# Designing a minibinder against restriction alleviation protein Lar

A lone tryptophan stands out in the binding site of this target, restriction alleviation protein Lar from Actinomycetes. It lies on a helix, in a surface that mixes leucines and valines with charged side chains.

Target sequence: MTLLPAVRSRDEADLYLELHPCPRCGSMEATWEEAPTAQGTRPAYRYSGHCADCGDRREFVFALPEGQPAPAAPGPHPTTRFGGPQPSALLDPGEWLLVADWCGEASEVAERQGDDAEAADLRWTAVAAMEEVRKFVPAGGDVIPESAFWSTRGRTVYQRDPGRFRRRRLEVIRDFYLNDMPWSPS

Starting binder, 70 residues: SLYSEMMEAIGPYLNKAQKKLVRRALMRARKNSLGDPEELIKAGRKVLEKFSPDVKAKGEAAIARWKASQ

Predicted starting complex, target first:
């Protein structure tokens, strides 16, 4: 059993599970049981179950902040749904950019299908993912450094177009997704 | 993209949960394979196994069209 880095929110945990399919058969389908646990004095949170297609055991154990029995519920604003303010420890900026790109495309497809509520949810998720990428820009800096890309996939994304990880470019893309999407806090 | 081709072909015949299933399968494949066409096709065919033969046939035709355009 390998302890994963701290998860910042339930939405981040759910996304991580969704993006890590069954290693044996590639299935996304599992029924998850959730429980608080610990690694020594470190609080943790366990997702466990079985792959719906091949039956292999599935397990994820996330670290949690001290005193927290479960991943945090998201705040009311959709752009901060994955947590923070610190950058994700689970997905690097290249991986967040892939999430944003996919959600943006999926939003356009949903809109053409007449699924306006789903399209809006996907556009908000694309914005949230772009905000996750932006968090990796150092304070006072203009660009995400190459050292921030710890995953093979993230490094590949970076190397294909490092310019995508400049602060101004990230802000332009986020603002594009935000355009004409009013949000009314309750 | 393969996702767009498939949803154009089969989306009108799917409910909301089924559309989410297709989207999630192809999003995962794209992220994990960095868009490798073979892996995208595999994911598309696998998700089609969950649908009726008529929907599956429409999806397979969309995959074939997309593959030919690559």
């Amino acid at each position: 059993m390998t302890l994963l880095p701290a998860v910042r929110s339930r939405d981040e945990a759910d996304l991580y599970l969704e993006l890590h399919p069954c290693p044996r058969c590639g299935s996304m389908e599992a029924t998850w049981e959730e429980a608080p646990t610990a690694q020594g004095t470190r609080p943790a949170y366990r997702y466990s179950g079985h792959c719906a297609d091949c039956g292999d055991r599935r397990e994820f154990v996330f670290a949690l902040p001290e005193g927290q029995p479960a991943p945090a519920a998201p705040g009311p604003h959709p752009t901060t749904r994955f947590g923070g303010p610190q950058p994700s420890a689970l997905l690097d900026p290249g991986e967040w950019l892939l999430v944003a790109d996919w959600c943006g495309e999926a939003s356009e497809v949903a809109e053409r299908q007449g699924d306006d509520a789903e399209a809006a949810d996907l556009r908000w998720t694309a914005v949230a993912a772009m905000e996750e990428v932006r968090k990796f820009v150092p304070a006072g800096g203009d660009v995400i450094p190459e050292s921030a890309f710890w995953s093979t996939r993230g490094r590949t994304v970076y190397q294909r177009d490092p310019g995508r990880f400049r602060r101004r470019r990230l802000e332009v893309i986020r603002d594009f997704y935000l355009n004409d999407m009013p949000w009314s806090p309750s | 993209s393969l996702y767009s081709e498939m949803m154009e072909a089969i989306g009108p015949y799917l409910n909301k949960a089924q559309k989410k299933l297709v989207r999630r399968a192809l999003m995962r494949a794209r992220k994990n394979s960095l868009g490798d066409p073979e892996e995208l096709i595999k994911a598309g065919r696998k998700v089609l196994e969950k649908f009726s033969p008529d929907v599956k046939a429409k999806g397979e035709a969309a995959i074939a069209r997309w593959k030919a355009s690559q």

Nothing here is tested at the bench: all structures and effects on binding are computed predictions. Each variant makes one edit to the parent sequence, meaning the best binder so far.

## 1. K16Q

Lys16, on binder helix 2, only grazes the target's Glu118. What does glutamine do here?

Predicted affinity is about the same, and the parent sequence stays. Gln16 hydrogen-bonds to target Asp115, a contact that seems to add little.

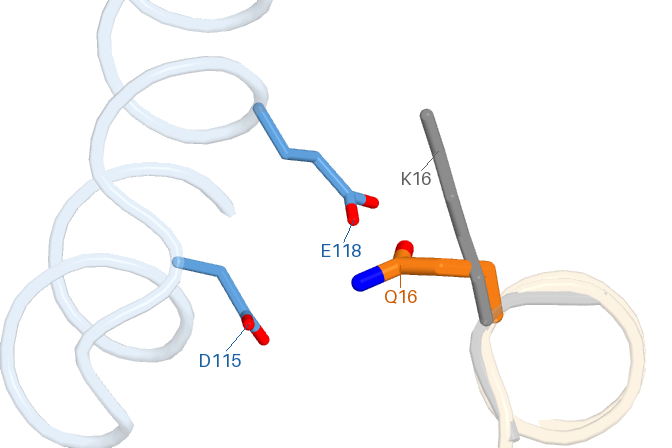
K16Q beside target Asp115 and Glu118, with the old side chain gray, the new one orange and target residues blue. Dashes in these pictures mark polar contacts in a single prediction; a bond that most other predictions lack is treated as absent in the text.

## 2. R23K

Arg23, on binder helix 2, rests against target Ala106 and Leu122 and forms a salt bridge with Glu118. Can lysine stand in?

Predicted affinity is far lower. The variant cannot be placed reliably, so contacts offer no explanation. Positive charge alone appears insufficient at this position in this parent sequence.

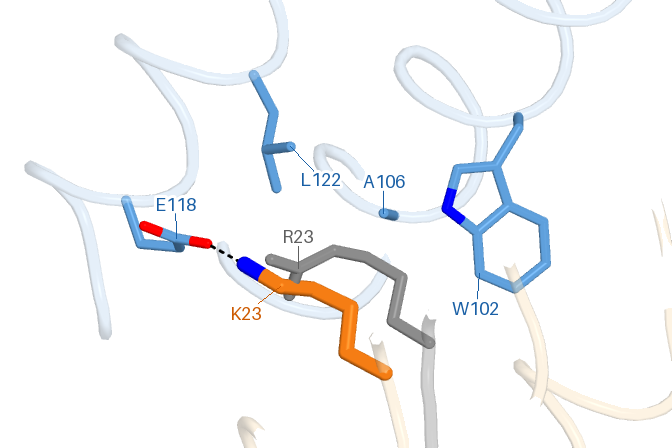
R23K with target Trp102, Ala106, Glu118 and Leu122.

## 3. M27F

Met27, on binder helix 2, lies against the target's tryptophan, Trp102. How does phenylalanine compare?

The modelled interface improves greatly, and M27F enters the parent sequence. Phe27 keeps the Trp102 contact and also reaches target Leu19 and Val99. Its rigid ring probably covers hydrophobic surface that this binder otherwise leaves poorly filled.

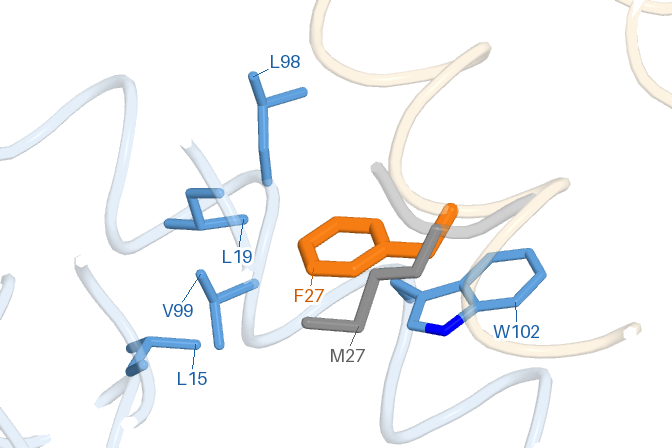
M27F among target Leu15, Leu19, Leu98, Val99 and Trp102.

## 4. R23Y

The binder's Arg23 now touches target Trp102 as well as Ala106 and Leu122, and still pairs with Glu118. What if it becomes tyrosine?

Predicted affinity is lower. Tyr23 retains the packing and hydrogen-bonds to Trp102, but this apparently does not make up for the lost salt bridge.

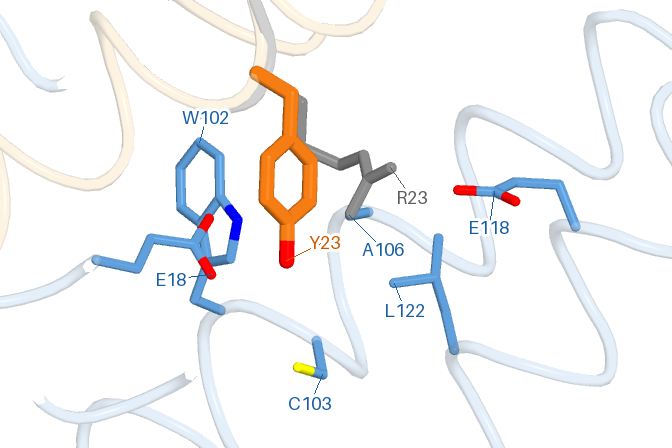
R23Y near target Trp102, Ala106, Glu118 and Leu122.

## 5. E8M

On binder helix 1, Glu8 forms a salt bridge with target Arg112. How does methionine fare in its place?

The modelled interface deteriorates. Met8 lies against target Arg112 and Gln113, but a neutral chain is probably a poorer partner for arginine than a carboxylate is.

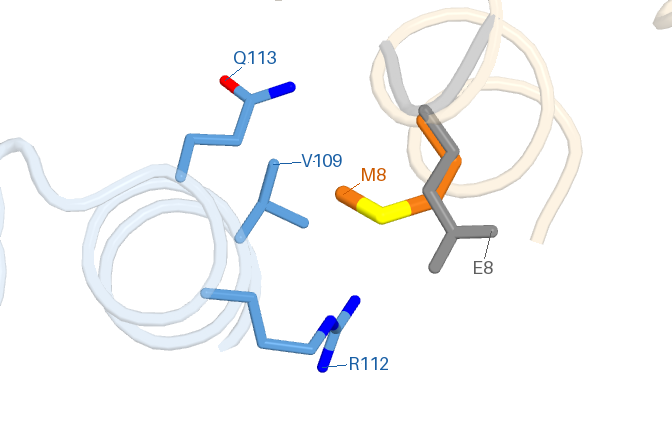
E8M with target Val109, Arg112 and Gln113.

## 6. L34A

Leu34, in a binder loop, nestles against target Arg153 and Thr156, with a backbone hydrogen bond to Arg160. What follows from trimming it to alanine?

The edit lowers predicted affinity. Ala34 merely brushes Arg160, which suggests that a methyl group is too short to supply leucine's packing.

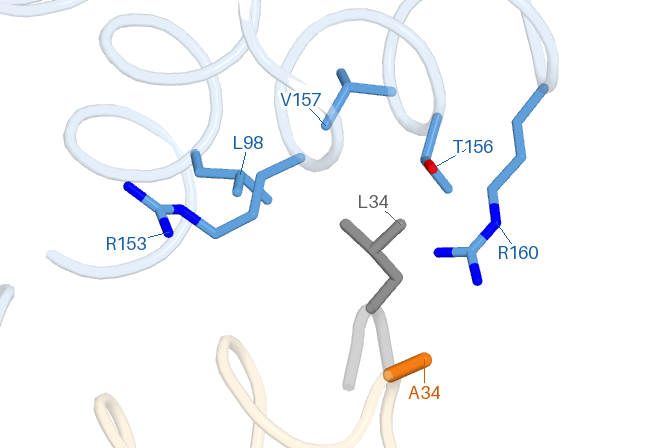
L34A facing target Arg153, Thr156 and Arg160.

## 7. K19N

Lys19, on binder helix 2, makes a salt bridge with target Asp115. What happens with asparagine?

Predicted affinity is much lower, and no dependable bound arrangement emerges. Losing positive charge or reach may be responsible, though there are no contacts to confirm it.

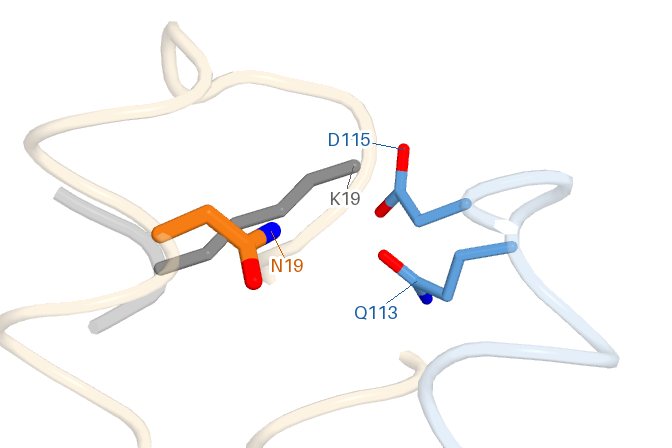
K19N laid onto the parent sequence's pose, near target Gln113 and Asp115.

## 8. R30M

Arg30, on binder helix 2, leans on target Trp102 and forms a salt bridge with Glu105. Does methionine suit this spot?

The modelled interface deteriorates sharply, leaving the binder's placement uncertain. Methionine could plausibly lie against the tryptophan, but it has no charge to offer the glutamate, which may explain the loss.

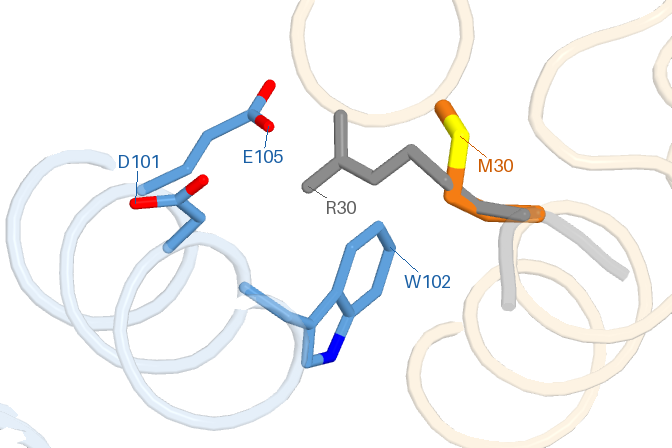
R30M with target Asp101, Trp102 and Glu105.

## 9. R24K

On binder helix 2, Arg24 pairs with the target's oppositely charged Glu18. Does a switch to lysine matter?

Predicted affinity hardly moves, and the edit is not kept. Lys24 only skims target Glu18 and Met28, so this salt bridge appears dispensable.

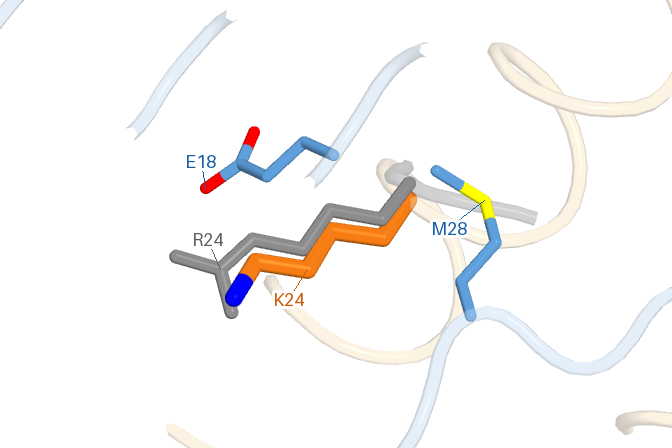
R24K beside target Glu18 and Met28.

## 10. E8Y

The binder's Glu8 still holds its salt bridge to target Arg112. What does tyrosine make of this position?

Predicted affinity is far lower. Tyr8 presses against target Val109 and Arg112, but the salt bridge is gone, and binder Ser4 loses its hydrogen bond to Arg112. That second loss may be why tyrosine costs more than methionine.

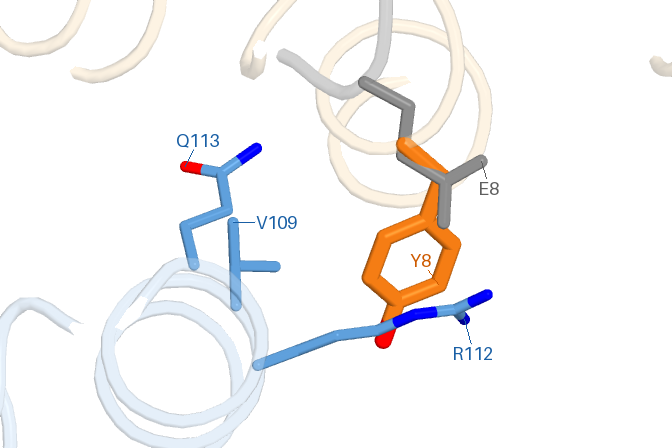
E8Y near target Val109, Arg112 and Gln113.

## 11. R28Q

Arg28, on binder helix 2, sits against target Pro21 and Met28 and hydrogen-bonds to the backbone of Gly26. How does glutamine perform?

Predicted affinity is much higher, so R28Q joins M27F in the parent sequence. Gln28 preserves the packing and bonds to the backbone of target Glu18 instead. A shorter, neutral side chain may fit more comfortably beside this target loop.

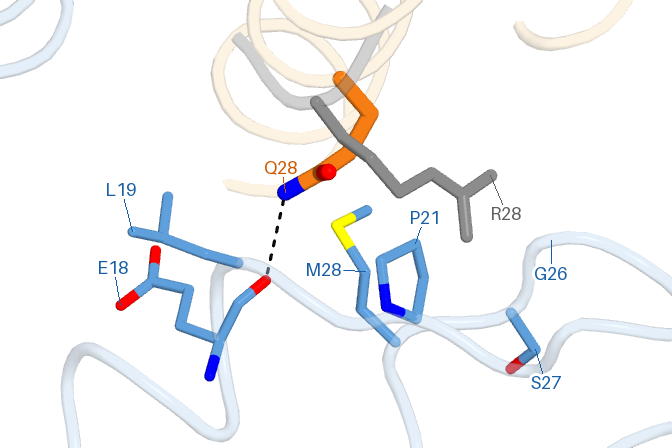
R28Q with target Glu18, Pro21, Gly26 and Met28.

## 12. K19R

The binder's Lys19 remains paired with target Asp115. What changes with arginine?

The modelled interface is about as good, and lysine stays. Arg19 lacks the salt bridge and makes only glancing contact with target Gln113. Set beside K19N, this suggests that a long, positive side chain matters more than the particular pairing.

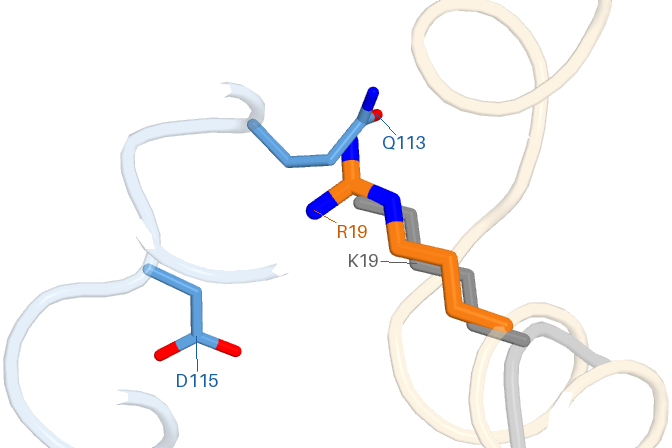
K19R beside target Gln113 and Asp115.

## 13. K31F

Lys31, on binder helix 2, touches target Leu19 and hydrogen-bonds to its backbone, while also lying against the positively charged Arg153. What is the effect of phenylalanine?

The modelled interface improves, and K31F is carried forward. Phe31 contacts target Leu19, Glu95, Leu98, Val99 and Arg153, with a backbone hydrogen bond to the last. Binder Phe27 now also reaches target Leu15 and Glu18, and binder Asn32 bonds to the Leu19 backbone.

Better hydrophobic burial and relief of charge repulsion probably outweigh the hydrogen bonds lost elsewhere, from binder Gln28 to target Glu18 and from binder Leu34 to target Arg160.

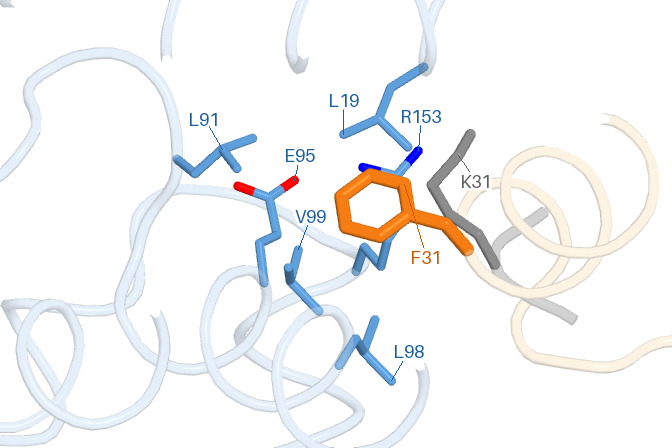
K31F among target Leu19, Glu95, Leu98, Val99 and Arg153.

## 14. R23K

The binder's Arg23 now lies along target Trp102, Ala106, Leu122 and its salt-bridge partner Glu118. How does lysine fare in the current parent sequence?

Predicted affinity is essentially unchanged, and arginine is retained. Lys23 keeps the Trp102 contact and the Glu118 bridge, while binder Lys19 loses its bridge to target Asp115. The same edit is very costly in variant 2, so the edits adopted since may make the interface more forgiving.

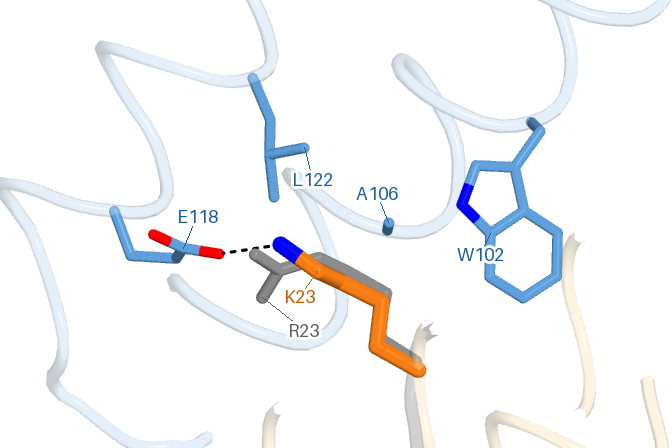
R23K facing target Trp102, Ala106, Glu118 and Leu122.

## 15. G11N

Gly11, on binder helix 1, scarcely reaches target Gln113. What comes of asparagine here?

The modelled interface holds level, and the parent sequence stays. Asn11 settles against Gln113, binder Lys46 touches target Gly26, and binder Lys50 pairs with target Asp53. Binder Arg23 loses contact with target Ala106. These shifts may cancel out or simply matter little.

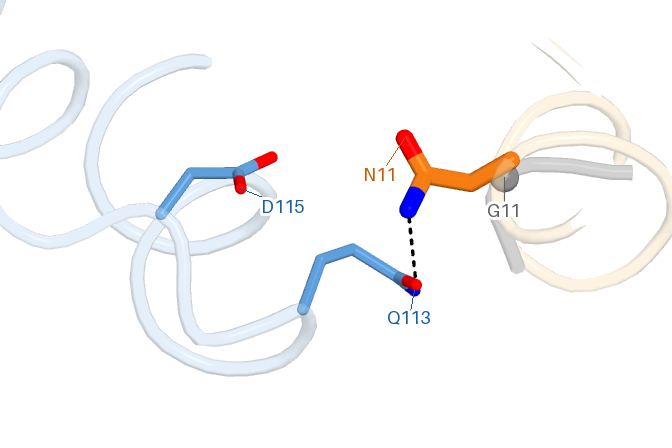
G11N near target Gln113 and Asp115.

## 16. F27G

The binder's Phe27 contacts target Leu15, Glu18, Leu19, Val99 and Trp102. What happens when glycine replaces it?

Predicted affinity stays about the same, and the edit is not adopted. Gly27 has only faint contact with Trp102. Elsewhere, binder Leu21 touches target Glu29, binder Lys50 forms a salt bridge with it, and binder Lys46 meets target Gly26.

The contacts do not fully explain this tolerance. Those gains may compensate, or binder Phe31 may now cover enough of the hydrophobic patch.

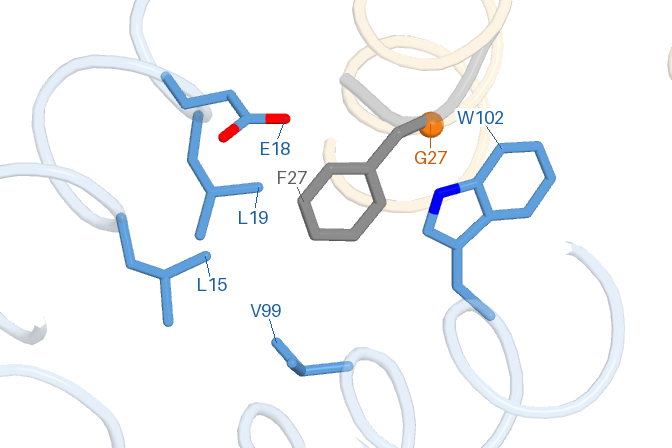
F27G among target Leu15, Glu18, Leu19, Val99 and Trp102.

## The final design and what the target wants

The best design carries M27F, R28Q and K31F. Its predicted affinity is far higher than the starting binder's, and its interface is modelled with confidence.

Final sequence: SLYSEMMEAIGPYLNKAQKKLVRRALFQARFNSLGDPEELIKAGRKVLEKFSPDVKAKGEAAIARWKASQ

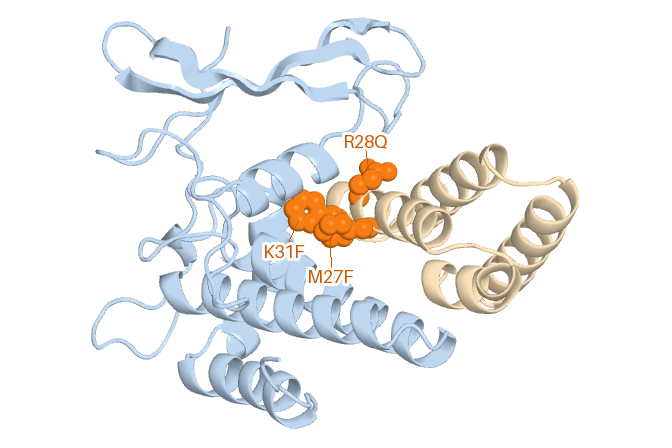
The whole final complex, with the target pale blue, the binder pale orange and side chains that differ from the start as orange spheres.

The predictions favor a binder whose helix 2 covers the target's hydrophobic patch of Leu19, Leu98, Val99 and Trp102. Phenylalanine suits binder positions 27 and 31, although the ring at 27 appears dispensable in the final design. Glutamine is preferred to arginine at 28, and leucine to alanine at 34.

Around that patch, they favor complementary charges on the binder: Arg30 by target Glu105, Arg23 by target Glu118, lysine or arginine at 19 near target Asp115, and glutamate at 8 near target Arg112, though that last salt bridge is absent from the final model. Lysine at 23 is tolerated in the final design but not in the starting one.

The edits to avoid, by these predictions, are those that remove the charge at binder positions 8, 19, 23 or 30, or cut Leu34 down to alanine. Binder positions 11, 16 and 24 accept the edits tried with little computed effect on binding.